Engineer: The target is a DUF3887 domain-containing protein from Alcaligenaceae. Its site centres on a helix, the loop leading into it and a nearby strand.

The target sequence: MNFLRNAILGLLMAGTLHGAPVLAADAAAIEAENQAIKSLLTAIENKDYQQFVEPGTSDFAKLDPAQFQAVAEQIGPRLHAGYQVQRLGDYRQQRYVFSLWKISFKDGGDELVGTLNLQDGKVGGFVLR

The starting antibody Fv, numbered sequentially along each chain: VH: EVQLVESGGGLVQPGGSLRLSCAASGFTFSDYFMNWVRQAPGKGLEWVGQIYNKKLNYTTHYAESVKGRFTISRDDSKNSLYLQMNSLKTEDTAVYYCARANTGTGALDYWGQGTTVTVSS VL: DIVMTQTPLSLSVTPGQPASISCKSSQSLGIFLPKSWFNWVLQKPGQSPQRLIYEVSNRFSGVPDRFSGSGSGTDFTLKISRVEAEDVGVYYCMQSNQPYTFGQGTKLEIK

Here is the predicted structure of the unmutated complex.
Amino acid sequence: MNFLRNAILGLLMAGTLHGAPVLAADAAAIEAENQAIKSLLTAIENKDYQQFVEPGTSDFAKLDPAQFQAVAEQIGPRLHAGYQVQRLGDYRQQRYVFSLWKISFKDGGDELVGTLNLQDGKVGGFVLR
Amino acid sequence: EVQLVESGGGLVQPGGSLRLSCAASGFTFSDYFMNWVRQAPGKGLEWVGQIYNKKLNYTTHYAESVKGRFTISRDDSKNSLYLQMNSLKTEDTAVYYCARANTGTGALDYWGQGTTVTVSS
Amino acid sequence: DIVMTQTPLSLSVTPGQPASISCKSSQSLGIFLPKSWFNWVLQKPGQSPQRLIYEVSNRFSGVPDRFSGSGSGTDFTLKISRVEAEDVGVYYCMQSNQPYTFGQGTKLEIK
């Protein structure tokens, strides 16, 4: 049993999954992404620049507050009215990993795609399309 | 009806100082970001700097070529934008334009007629 | 700083013919889409610069519909479908990330 202990088993022992440490690492990475997406979208909803850049790298924190404000004015009310996020997948480019997120709004209007990069648990980049 | 009128240009020696003003009318000045843009004789446009509105704490940004020498300020009660230029160089010789920026797009949507600064021995 | 590179720097056009101006940025514009921080400015002979196009493709009020903008990422284009005599001047692309930067300008002339 102990050598079947794999990193995810200790937290998932209730019969959901047994797996290699790779599965536990993937799950932890996706949870970190989920937390980052929620933090970023909440900051946009609140129109709060400091909250938006706080989980980021020093380079991410160089985002112009005026650009943040312009986007927050545009989509913040839509986020406040209600939204859902769905992870679409990920891809690798120039050794960076990017996760893709669909953002669907309760107002039934156009959806957005968020692209997220994490660097050592901090937001290195976030783009909405 | 939006109007921007620059003043205070003139002839100044290298190392000198000069203060430009821009009088704004026809819009709610305090809501907008304001810019200085310059154009050396026979040359293209060069952005000098920007000042944000009160909501963004009047934060300023500068082109690297002027950083530390030029200071942008505004007085919303007088609908006025200012450019304090210190340690002037001959390469600062230009027509200086006041320009309004749309806060949502960053576009420079209205421009003044410009005031000429000549830095010469 | 983001370098904006225009081509051509000079363009001579027969009236009624199309014109096209390219602008390339040294890096992708806008780290926070869907906004695009790219604009076009026109300076007619002896005049102050004037607004033309914002957010890549949106004409300001009073700009004729023969002007159109397109592009994304690092590559942007201004097109004039039928050049008229009043279109002469210098066209500048501009990006509005801090610090703002202009292209070198494209001088449009009638031949």

How do they meet?

Analyst: All structures and outcomes here are computed, not measured. I mark binder residues VH or VL; the rest are the target's. VH Phe33, Tyr52 and Leu56 surround Ala66, VH Tyr52 hydrogen-bonds to Asp64, and VH Lys55 forms a salt bridge with Glu73. VL Phe32 and Leu33 cover a hydrophobic patch around Leu128. VL Trp37, Ser96 and Asn97 meet Gln67, while VL Lys35 hydrogen-bonds to Gln74.

Engineer: Is binding lower or higher after VH G104L/VL I31K?

Analyst: Higher, as predicted, and this becomes the current lead. VH Gly104 only grazes Ala70, whereas leucine rests against Glu73. VL position 31 trades faint contact with Phe126 and Val127 for faint contact with Leu128. The added packing may help, but the pose moves and neither replacement is tested alone.

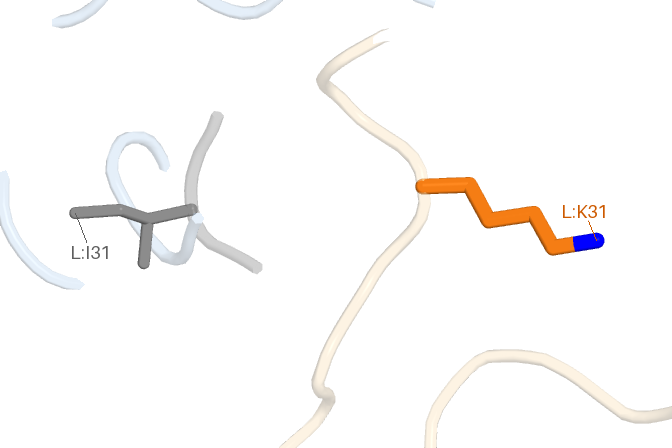
VL I31K, with the old side chain gray and the new orange; target residues, blue elsewhere, are too distant to be drawn. In every panel, a dashed line is a polar contact in that particular model; a bond that most other predictions lack is treated as absent in the text.

Engineer: With VL N97D, is binding tightened or loosened?

Analyst: Greatly loosened, by the look of the prediction. The asparagine hydrogen-bonds to Gln67, and with aspartate no reliable pose emerges. Aspartate is similar in shape but charged and unable to donate a hydrogen bond, so the neutral amide probably matters.

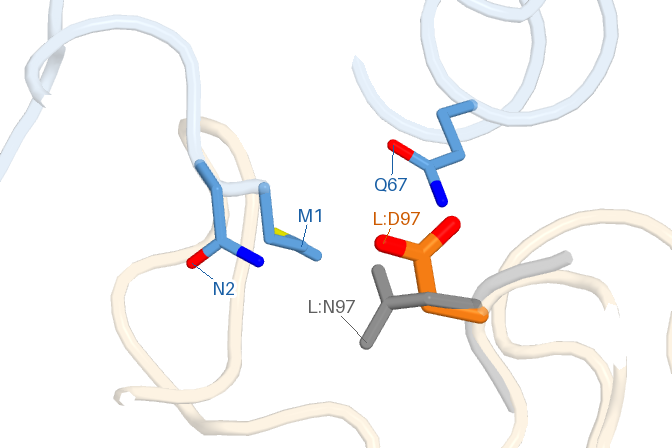
VL N97D on the earlier pose, with target Met1, Asn2 and Gln67.

Engineer: Is VL F32L a stronger or weaker binder than the current lead?

Analyst: Stronger in the model, so it is kept. After the first round, the phenylalanine only brushes Val127, Leu128 and Arg129. Leucine lightly touches Leu63 and Phe126 through Leu128, and VL Lys35 regains its hydrogen bond to Gln74 as the binder repositions. A smaller hydrophobe may let the loop settle better.

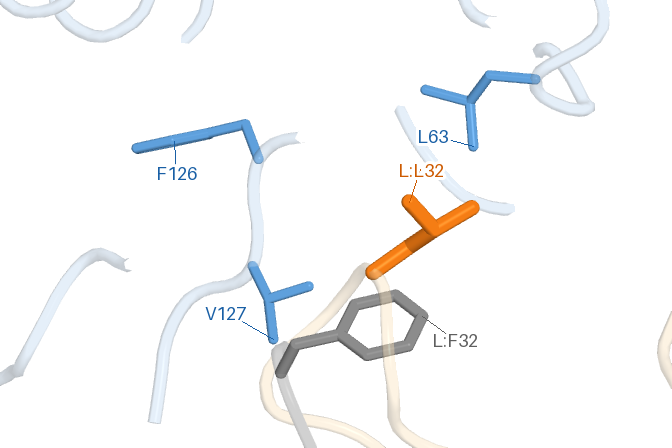
VL F32L, with target Leu63, Phe126 and Val127.

Engineer: Does VH L104N/VL N97H leave binding lower or higher?

Analyst: Predicted binding is far lower. The replacements remove a leucine lying against Ala70 and Glu73 and the asparagine bonded to Gln67. The variant cannot be placed with confidence, and either change could be responsible.

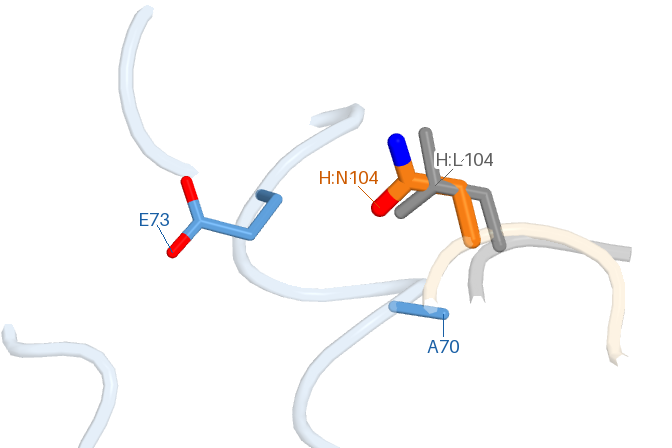
VH L104N, with target Ala70 and Glu73.

Engineer: Does VH T103L tighten or loosen binding?

Analyst: It is expected to loosen it sharply. Threonine just skims Ala66 and Ala70, and leucine yields no dependable pose. Such slight contacts do not explain so large a loss.

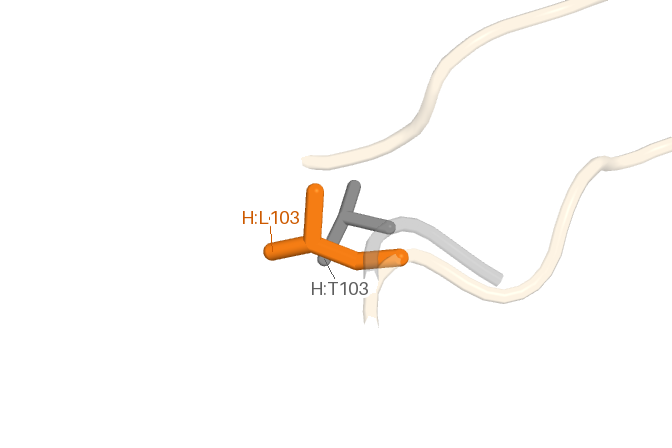
VH T103L on the earlier pose, with no target residue near enough to draw.

Engineer: Is the VL L33M variant stronger or weaker?

Analyst: Neither; it is modelled about on par with the current lead, so leucine stays. Methionine keeps the Val71 contact and adds Leu128. Its neighbours gain packing on the strand, and VL Lys31 gains a backbone hydrogen bond to Gln67, but VL Lys35 loses its bond to Gln74. These changes may cancel out.

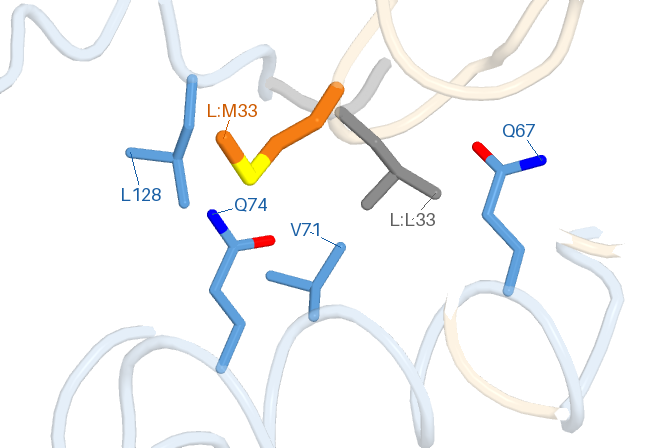
VL L33M, with target Gln67, Val71, Gln74 and Leu128.

Engineer: Is binding lower or higher after VL P34L/W37F?

Analyst: Lower, by the calculation. The proline sits against Leu128, while leucine finds no lasting contact. Phenylalanine still meets Gln67, as tryptophan does. The binder shifts, and the bond from VL Lys35 to Gln74 breaks. Losing proline's rigidity may unsettle the loop, though the smaller ring could also contribute.

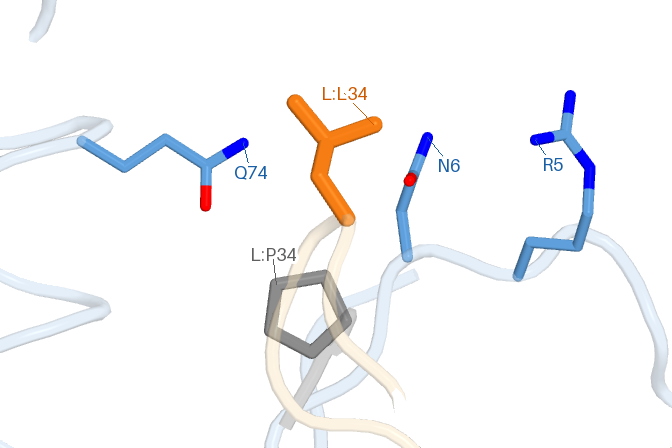
VL P34L, with target Arg5, Asn6 and Gln74.

Engineer: With VL K35F, is binding tightened or loosened?

Analyst: Much loosened, the prediction suggests. Lysine lies along Ala70 and Gln74 and hydrogen-bonds to the latter; phenylalanine gives no trustworthy pose. VL L33M loses that bond without a net cost, so the ring's bulk or the missing charge may matter more.

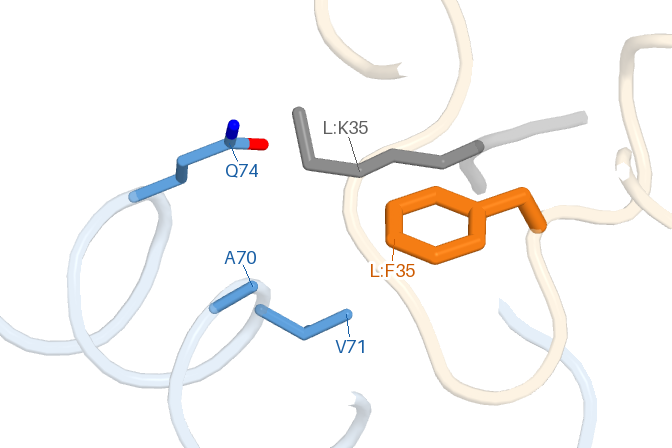
VL K35F, with target Ala70, Val71 and Gln74.

Engineer: Is VH L104E stronger or weaker than the current lead?

Analyst: Far weaker, as computed. Leucine covers Ala70 and Glu73, but glutamate scarcely reaches Ala70. The pose changes, and new packing of VH Leu56 on Gln69 does not compensate. Repulsion from the negatively charged Glu73 is a plausible cause.

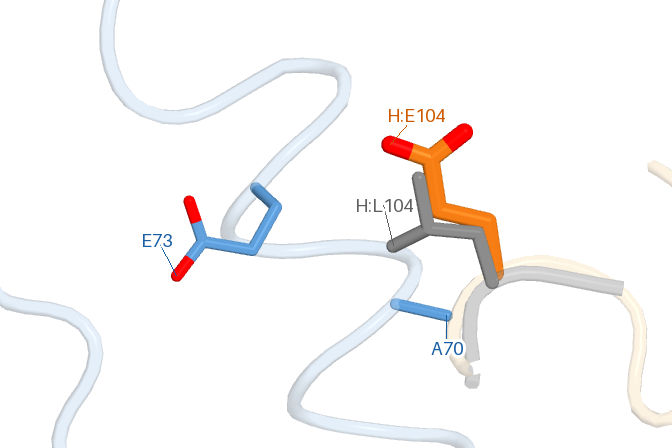
VH L104E, with target Ala70 and Glu73.

Engineer: After VH F33W/VL L33F, is binding lower or higher?

Analyst: Much lower in the prediction. VH Trp33 retains the Ala66 contact, and VL Phe33 keeps Val71 while adding Leu112 and Leu128. The contacts do not account for the loss, though either larger ring might strain the fit.

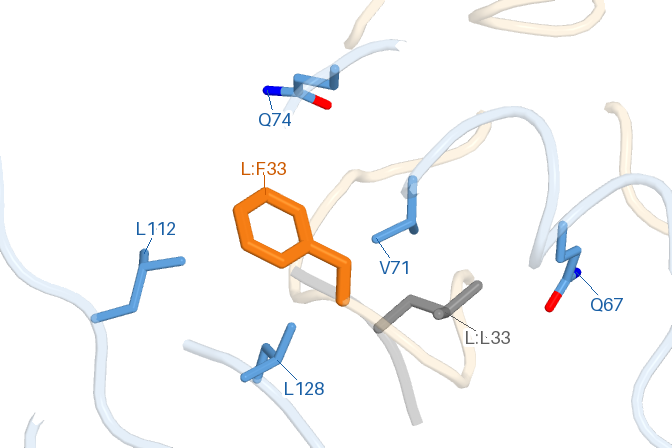
VL L33F, with target Gln67, Val71, Gln74, Leu112 and Leu128.

Engineer: Does VL L32W/S96D tighten or loosen binding?

Analyst: Modelled binding loosens greatly. In the current lead, the leucine lightly touches Leu63 and the strand, and the serine grazes Gln67. The variant has no convincing placement. Tryptophan may crowd the patch, or aspartate may bury a charge; this round cannot separate them.

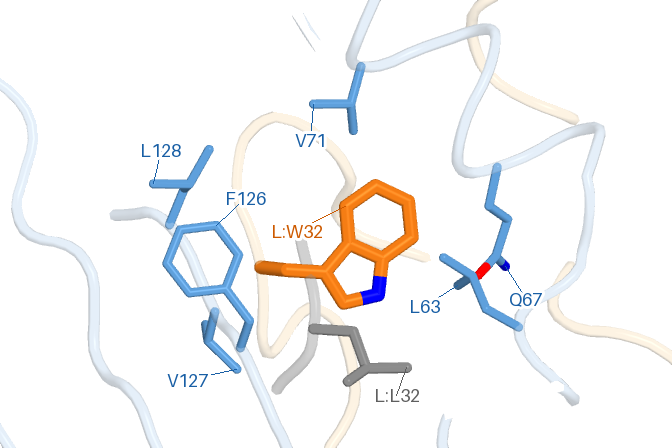
VL L32W on the earlier pose, with target Leu63, Gln67, Val71 and Phe126 through Leu128.

Engineer: Does VL Q98L make a stronger or weaker binder?

Analyst: A far weaker one is predicted. Glutamine makes only glancing contact with Asp64, and leucine leaves the pose uncertain. A polar residue may suit that acidic neighbour, but the contact is thin evidence.

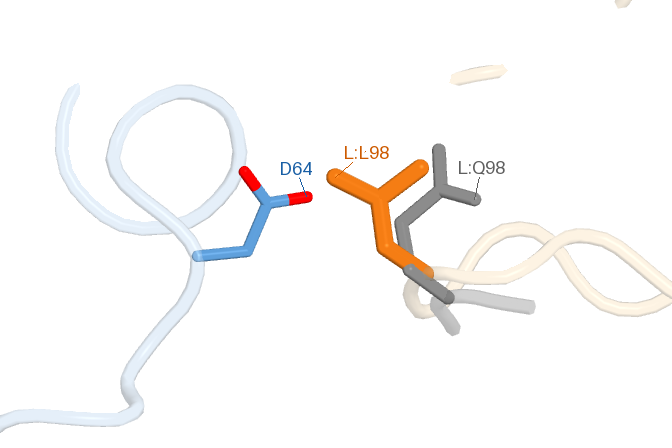
VL Q98L, with target Asp64.

Engineer: Is binding lower or higher with VL L32V/L33R?

Analyst: Computed binding is far lower. Valine still brushes Val127 and Leu128 but misses Leu63 and Phe126. Arginine gives up leucine's packing on Val71 and merely skims Gln67. The binder moves, and VL Lys35 loses its bond to Gln74. Shorter reach and added charge may both suit this hydrophobic patch poorly.

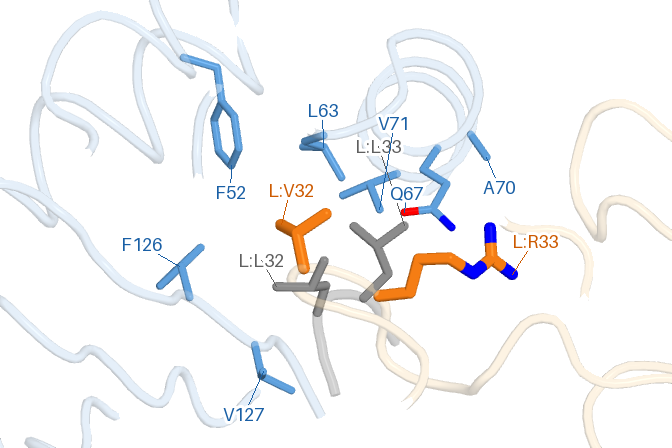
VL L32V/L33R, with target residues including Phe52, Leu63, Gln67, Val71 and Phe126.

Engineer: With VL W37Q, is binding tightened or loosened?

Analyst: Severely loosened, going by the model. Tryptophan presses against Gln67, whereas glutamine holds no stable contact and the pose drifts. A flexible amide probably cannot replace the broad aromatic face.

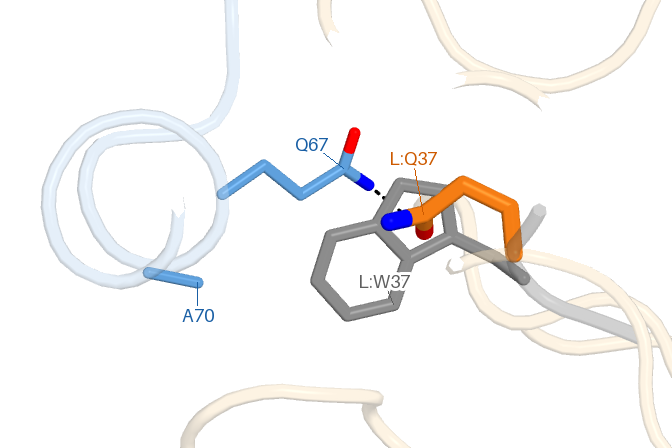
VL W37Q, with target Gln67 and Ala70.

Engineer: Is VL L32F/N97G stronger or weaker than the current lead?

Analyst: Predicted to be far weaker, with no reliable pose. Phenylalanine returns where leucine's light contacts with Leu63 and the strand fare better, and glycine removes the amide bonded to Gln67. Earlier designs dock with that phenylalanine, so glycine is the likelier cause, although it is not isolated.

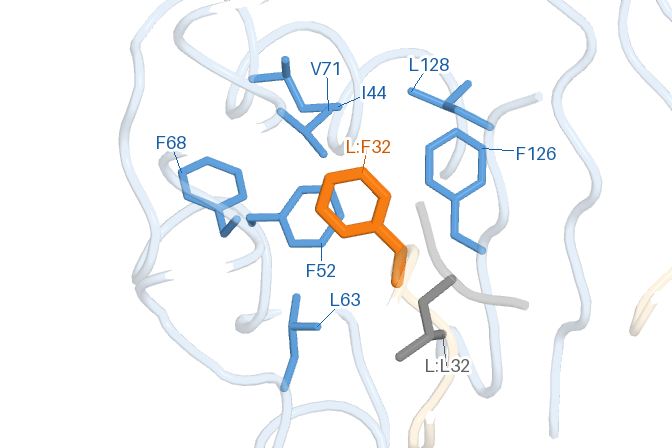
VL L32F, with target residues including Phe52, Phe68, Val71 and Leu128.

Engineer: Is binding lower or higher after VH G106L?

Analyst: Higher, as modelled, and the replacement is kept. Glycine has no consistent contact, while leucine nestles against Ala66 and Gln67, probably filling unused space. Gln74 gains hydrogen bonds with the VH Leu104 backbone and VL Glu55, and VL Trp37 reaches Val71. In exchange, VH Lys55 loses its salt bridge to Glu73, VH Leu104 its packing on Ala70, and VL Lys35 its bond to Gln74.

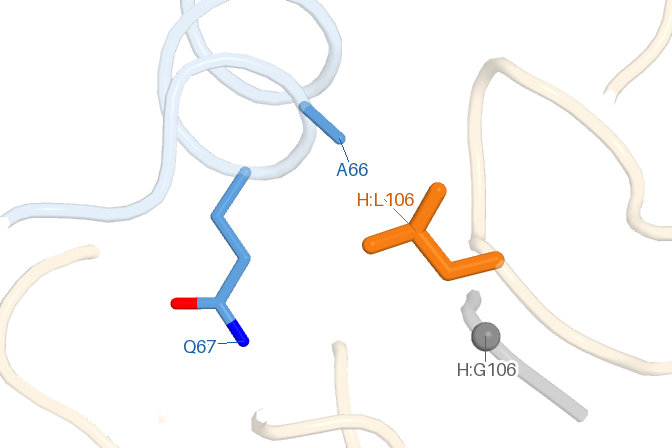
VH G106L, with target Ala66 and Gln67.

Engineer: Which design ranks best overall?

Analyst: The one carrying VH G104L/G106L and VL I31K/F32L. It is predicted to bind far better than the start, with moderate confidence in its interface.

Its sequence: VH: EVQLVESGGGLVQPGGSLRLSCAASGFTFSDYFMNWVRQAPGKGLEWVGQIYNKKLNYTTHYAESVKGRFTISRDDSKNSLYLQMNSLKTEDTAVYYCARANTLTLALDYWGQGTTVTVSS VL: DIVMTQTPLSLSVTPGQPASISCKSSQSLGKLLPKSWFNWVLQKPGQSPQRLIYEVSNRFSGVPDRFSGSGSGTDFTLKISRVEAEDVGVYYCMQSNQPYTFGQGTKLEIK

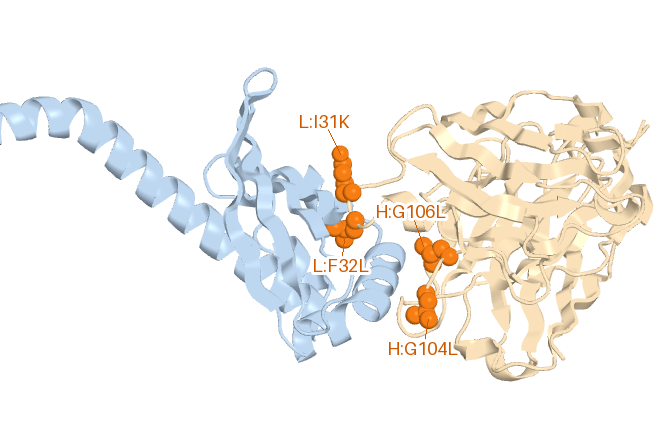
The final complex, target pale blue and binder pale orange, with side chains that differ from the start as orange spheres.

Engineer: What does this target want from a binder?

Analyst: The predictions favor hydrophobic packing along the helix: leucines at VH 104 and 106, VH Phe33, Tyr52 and Leu56 around Ala66, and the VL Trp37 ring over Gln67, Ala70 and Val71. At VL 32 and 33, they favor medium-sized hydrophobes against Phe52, Val71, Phe126 and Leu128. Hydrogen bonds complete the fit, from VH Tyr52 to Asp64, the VL Ser96 backbone and VL Asn97 to Gln67, and VL Glu55 to Gln74.

They also favor keeping VH Thr103, VL Lys35 and VL Gln98, where hydrophobic replacements fare badly. They disfavor acidic side chains at VH 104 or VL 97, loss of the ring at VL 37 and, less certainly, bulky rings or charge on the hydrophobic patch.